Point mutations in a minibinder against an Impact N-terminal domain-containing protein

An arginine stands on one of the target's helices, offering both a positive charge and a long stem to pack against. Around it, the site takes in nonpolar helical residues, polar loops and a short stretch of strand. The target is an Impact N-terminal domain-containing protein from the Terrabacteria group, possibly a single domain of it.

Target sequence: MLLNEFELTIKKSKFIGLLYKIDTEEDIKKILSDVKGKHPKAKHFPYAYILGSSAGKTDDKEPHNSAGMQIYNILNYNNLNSHLLIIIRYFGGTKLGASNLLRTYLEVAKNVTKKITN

Starting binder, 91 residues: MSHIEDLELMVAFLKFMKDPDRGWKKFVKMMGSPKKAKKEAEQYLKNFKQDFKDLVKEIKEDGKAGDKKIKKLIKEVKKELKELKEVIKAQ

All structures and binding effects described here are computed rather than measured. The binder meets the target with three helices, and each mutant is made from and compared with the current lead, the best design up to that point. Mutated residues are always the binder's, and the partners they touch are the target's.

1. What does p.Asp51Ser do to binding? On helix 3, Asp51 forms a salt bridge with target Arg103 and rests against Ser99 and Leu102. The mutation strengthens predicted binding, and this mutant becomes the current lead. Ser51 simply lies against Arg103. Crowding a carboxylate into this spot may cost more than the salt bridge repays.

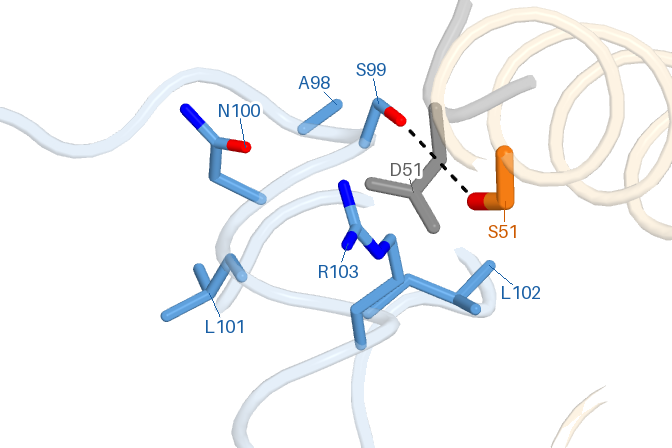
The p.Asp51Ser site is shown with the old side chain gray, the new one orange, and target residues including Ser99, Leu102 and Arg103 blue. Only one of the repeated predictions is pictured each time, with dashes for its possible hydrogen bonds; the text follows the consensus of the predictions, so the two can differ.

2. How does p.Gln43Arg rate as a modification? Gln43, on helix 3, touches the target's loop residue His64. The change is most likely neutral for predicted binding and is not kept. Arg43 pairs with target Asp59 but also approaches Lys57, so attraction and repulsion may cancel.

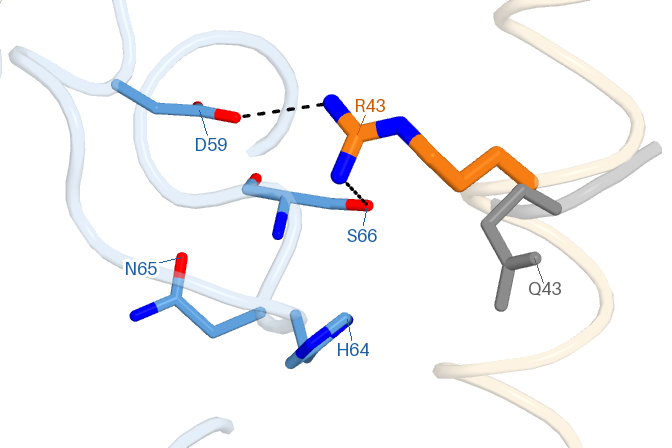
Mutation p.Gln43Arg appears with target Asp59, His64 and Asn65.

3. Should p.Phe27Tyr be avoided? Phe27, on helix 2, leans on target Met69. Yes, predicted binding drops. Tyr27 keeps Met69 and adds Tyr72, while binder Met17 loses touch with Met69. The added hydroxyl may be poorly suited to this largely nonpolar patch.

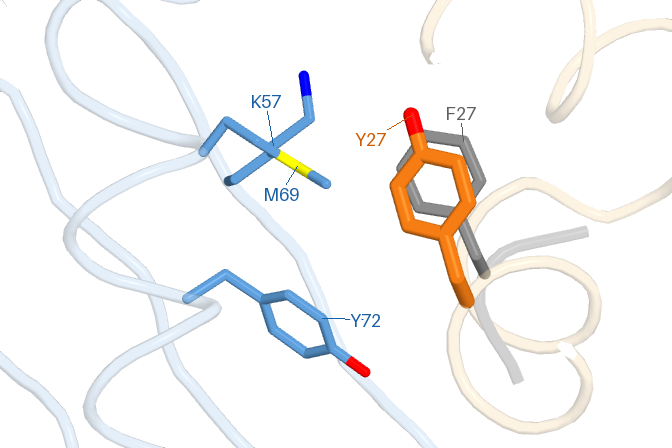
Target Lys57, Met69 and Tyr72 are drawn around p.Phe27Tyr.

4. Does the p.Phe13Leu mutant show enhanced affinity over the current lead? Phe13, on helix 1, sits among target Asn73, Ile74, Tyr77 and Leu106. Yes, predicted affinity is enhanced, and the mutation is carried forward. Leu13 retains Ile74, Tyr77 and Leu106, and binder Phe16 now reaches Tyr77. A smaller hydrophobic side chain probably lets the helix settle more comfortably.

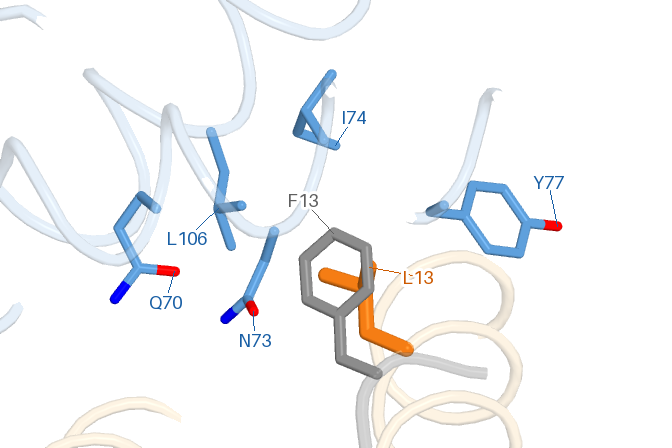
Mutation p.Phe13Leu is shown among target Asn73, Ile74, Tyr77 and Leu106.

5. What does p.Leu13Tyr do to binding? Leu13 occupies the hydrophobic patch formed by target Ile74, Tyr77 and Leu106. The mutation weakens computed binding, so leucine stays. Tyr13 touches the same residues as phenylalanine, Asn73 included. Both rings trail leucine, which suggests that the patch prefers a compact aliphatic group.

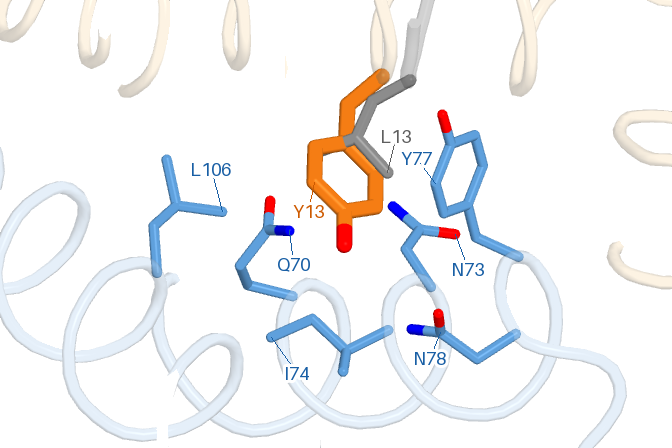
Target Asn73, Ile74, Tyr77 and Leu106 frame p.Leu13Tyr.

6. How does p.Met17Thr rate? Met17, on helix 1, only grazes target Asn73. The prediction is that it most likely harms binding. Thr17 grazes Asn73 too, so its own contacts do not explain the decline. The effect may be indirect, since hydrogen bonds from binder Lys26 to target Asn76 and from binder Tyr44 to target Gln70 disappear.

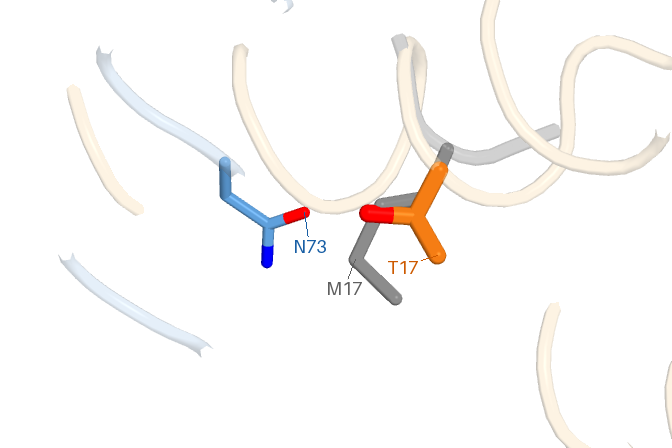
Mutation p.Met17Thr appears beside target Asn73.

7. Should p.Phe27Arg be avoided? The ring of Phe27 lies against target Met69. Yes, modelled binding drops sharply. Arg27 makes only glancing contact with Met69 and Asn73. Trading hydrophobic packing for a charge with no partner is the likely cost.

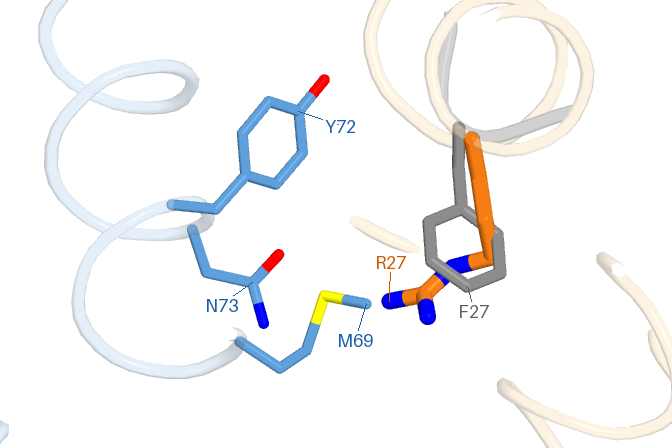
Target Met69, Tyr72 and Asn73 are shown with p.Phe27Arg.

8. Does p.Phe27Ala enhance affinity over the current lead? Here the ring that covers target Met69 is cut back to a methyl group. No, predicted affinity is diminished. Ala27 touches Tyr72 instead of Met69, and binder Met30 loses contact with target Gly56 and Lys57. Alanine is probably too small to fill the space.

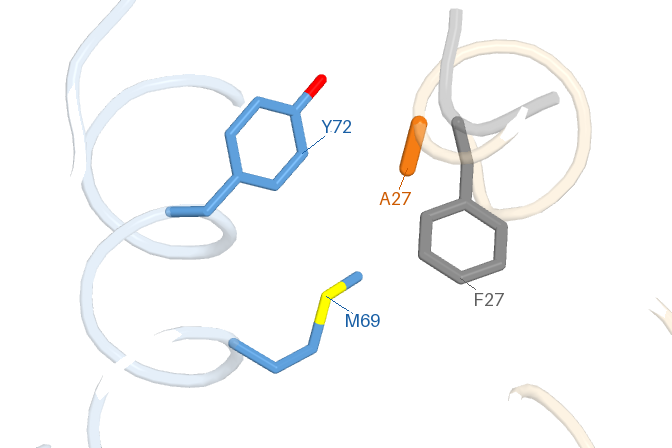
Mutation p.Phe27Ala is drawn with target Met69 and Tyr72.

9. What does p.Glu58Trp do to binding? Glu58, on helix 3, forms a salt bridge with target Arg103. Predicted binding becomes far weaker. Trp58 lies against the arginine, while binder Met10 loses its contact there. Packing alone seems a poor substitute for charge pairing.

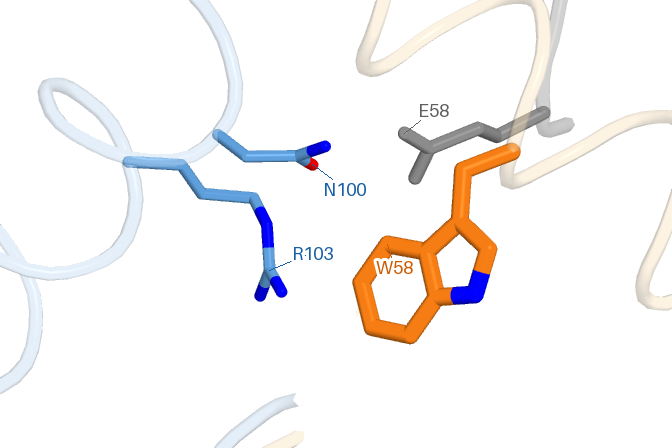
Target Asn100 and Arg103 accompany p.Glu58Trp.

10. How does p.Glu58Arg rate? It reverses the charge of the glutamate paired with target Arg103. It is most likely very harmful, with a large fall in computed binding. Arg58 puts a positive charge close to Arg103. Together with the tryptophan result, this points to a need for an acidic residue here.

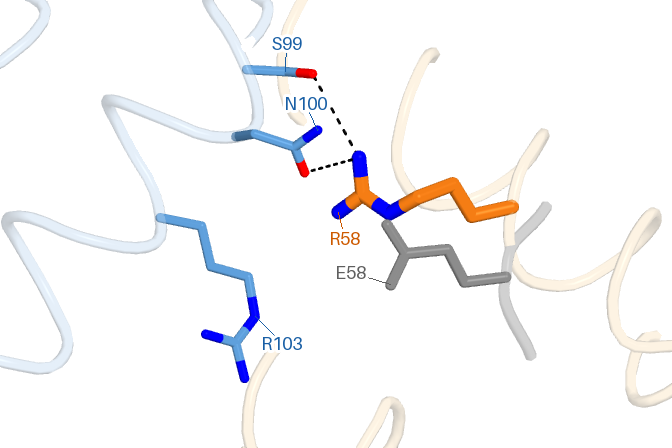
Mutation p.Glu58Arg appears with target Ser99, Asn100 and Arg103.

11. Should p.Met1Gln be avoided? Met1, in the binder's opening loop, touches target Glu107 and Lys110, and its backbone hydrogen-bonds to Glu107. Not necessarily; it is predicted to be neutral, and the current lead stands. Gln1 keeps only the packing against Glu107. Chain ends are often mobile, so their contacts may be worth little.

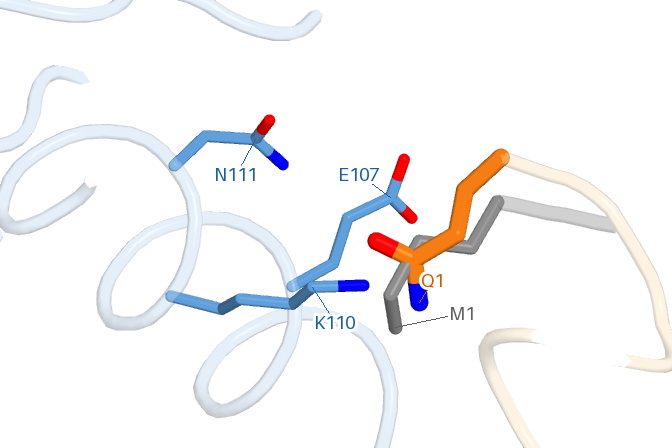
Target Glu107, Lys110 and Asn111 are drawn near p.Met1Gln.

12. Does the p.Lys29His mutant show enhanced affinity? Lys29, on helix 2, just brushes target Ser53. No, predicted affinity is comparable, and lysine stays. His29 hydrogen-bonds to the backbone of Ser53, but such a bond may merely replace one with water.

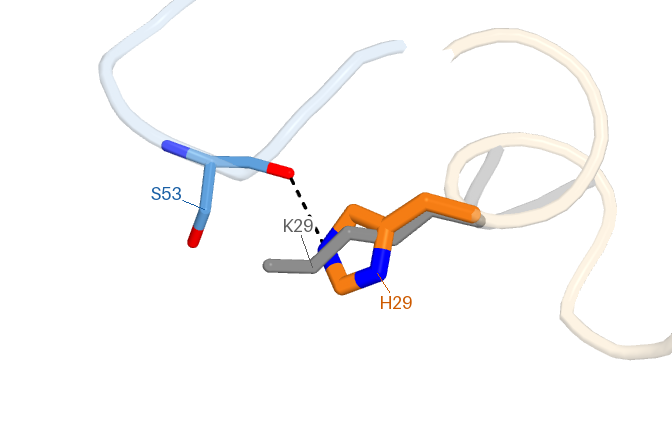
Mutation p.Lys29His is shown beside target Ser53.

13. What does p.Lys26Val do to binding? Lys26, on helix 2, lies along target Ile50 and Asn76 and hydrogen-bonds to the latter. The mutation greatly weakens modelled binding. Val26 scarcely reaches Tyr72 and Asn76, and the salt bridge from binder Glu40 to target Lys57 also goes. A short, branched side chain probably cannot span the gap that lysine crosses.

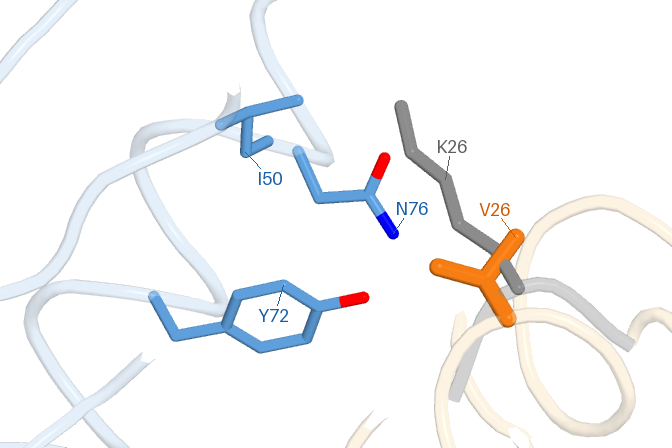
Target Ile50, Tyr72 and Asn76 are shown around p.Lys26Val.

14. How does p.Ser51Val rate? Ser51 now touches target Ser99 and Arg103 and hydrogen-bonds to the Ser99 backbone. It is most likely beneficial for predicted binding, and this mutant becomes the current lead. Val51 gives up the hydrogen bond but nestles against Ser99, Leu102 and Arg103. The progression from aspartate through serine to valine suggests that this spot rewards nonpolar packing.

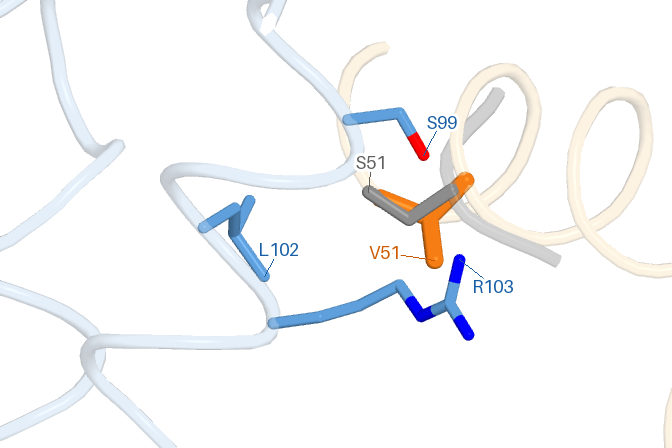
Mutation p.Ser51Val appears with target Ser99, Leu102 and Arg103.

15. Should p.Glu40Trp be avoided? Glu40, on helix 3, makes a salt bridge with target Lys57 and hydrogen bonds with His64 and Asn65. Yes, predicted binding falls steeply. Trp40 rests on Asn65 and Met69 with none of those polar links, and their loss is the likely cause.

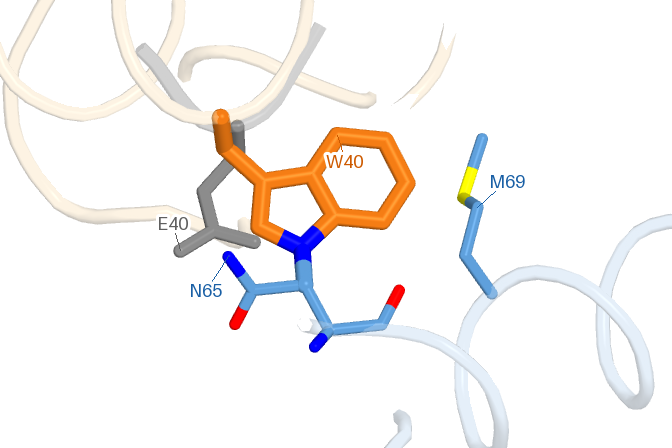
Mutation p.Glu40Trp is shown with target Asn65 and Met69, the old binder laid onto the new pose.

16. Does p.Ala12Glu enhance affinity over the current lead? Ala12, on helix 1, touches target Tyr77. No, computed affinity is comparable, and alanine is retained. Glu12 keeps the same contact, and its carboxylate presumably stays in water.

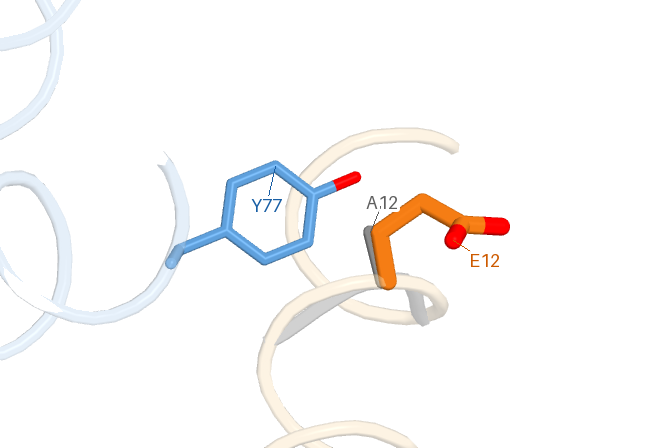
Target Tyr77 is drawn beside p.Ala12Glu.

17. What does p.Phe27Leu do to binding? Phe27 still rests on target Met69. The mutation strengthens predicted binding and is carried forward. Leu27 holds on to Met69, while binder Glu40 gains packing with target Lys57, and binder Tyr44 with Asn65 and Gln70. Leucine may be large and nonpolar enough to cover the methionine, yet compact enough to let helix 3 draw closer.

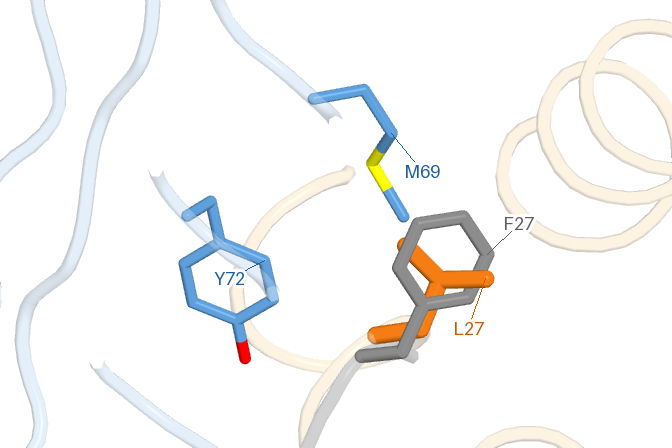
Mutation p.Phe27Leu appears with target Met69 and Tyr72.

18. How does p.Asp6Glu rate? Asp6, on helix 1, forms a salt bridge with target Arg103. The prediction is most likely neutral, and the current lead is unchanged. Glu6 makes the same bridge, so the flexible arginine seems to accept either length of acid.

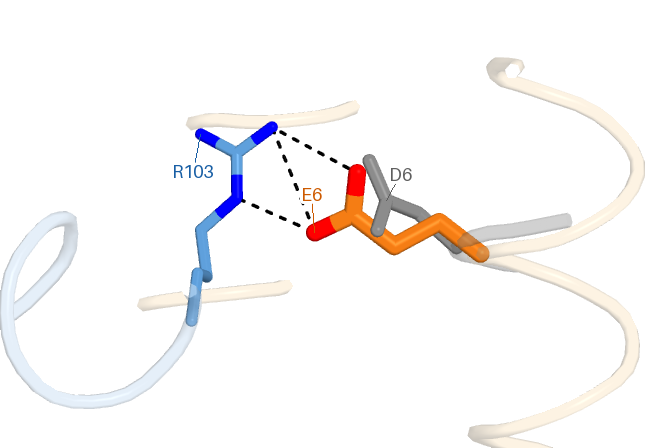
Target Arg103 is shown with p.Asp6Glu.

19. Should p.Phe16Thr be avoided? Phe16, on helix 1, lies over target Asn76 and Tyr77. Not necessarily; modelled binding holds steady, though the mutation is not kept. Thr16 hardly reaches either residue. Gains elsewhere, such as a hydrogen bond from binder Lys29 to target Ser53, may offset the lost packing.

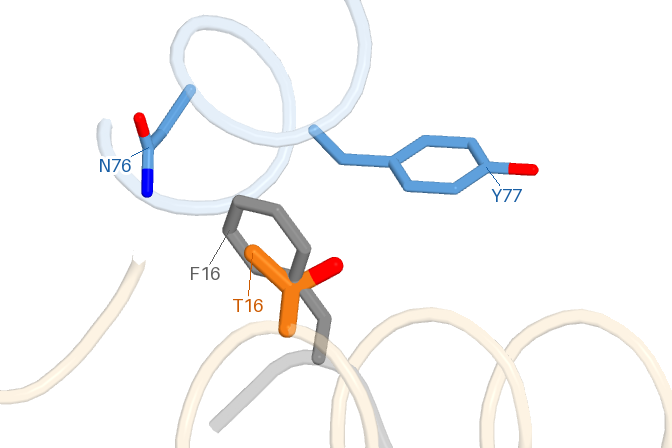
Mutation p.Phe16Thr is drawn with target Asn76 and Tyr77.

The best design overall is mutant 17, which differs from the start by p.Phe13Leu, p.Phe27Leu and p.Asp51Val, the last reached by way of serine. It is predicted to bind far better than the starting design, and its interface is modelled with confidence.

Final sequence: MSHIEDLELMVALLKFMKDPDRGWKKLVKMMGSPKKAKKEAEQYLKNFKQVFKDLVKEIKEDGKAGDKKIKKLIKEVKKELKELKEVIKAQ

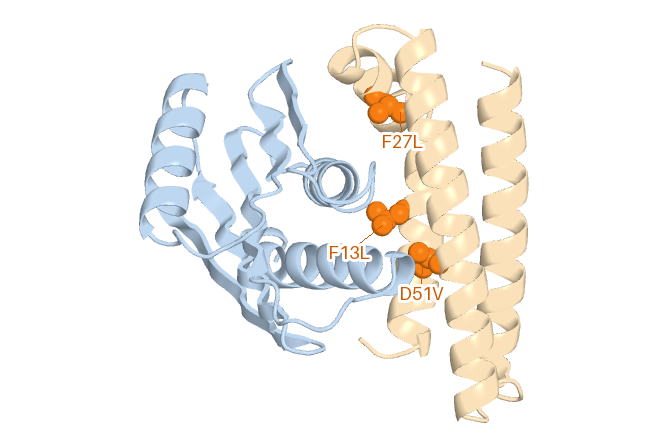
The whole final complex is shown with the target pale blue, the binder pale orange, and side chains that differ from the start as orange spheres.

What does this target want from a binder? The predictions favor moderately sized aliphatic side chains at three binder positions: Leu13 against target Ile74, Tyr77 and Leu106, Leu27 against Met69, and Val51 against Ser99, Leu102 and Arg103. They also favor acids facing the target's positive charges, with binder Glu58 paired to Arg103 and binder Glu40 tied to Lys57 and the His64–Asn65 loop. Either acid serves at binder position 6. The long side chains of binder Lys26 and Met17 are preferred to the short, branched replacements tried, whereas positions 1, 12, 16, 29 and 43 each tolerate the one substitution tested.

The predictions argue against phenylalanine or tyrosine at binder positions 13 and 27, against arginine or alanine at 27, and against aspartate at 51, despite its salt bridge. Among the costliest changes are replacing Glu40 or Glu58 with tryptophan and placing a positive charge at position 58, next to the target's Arg103.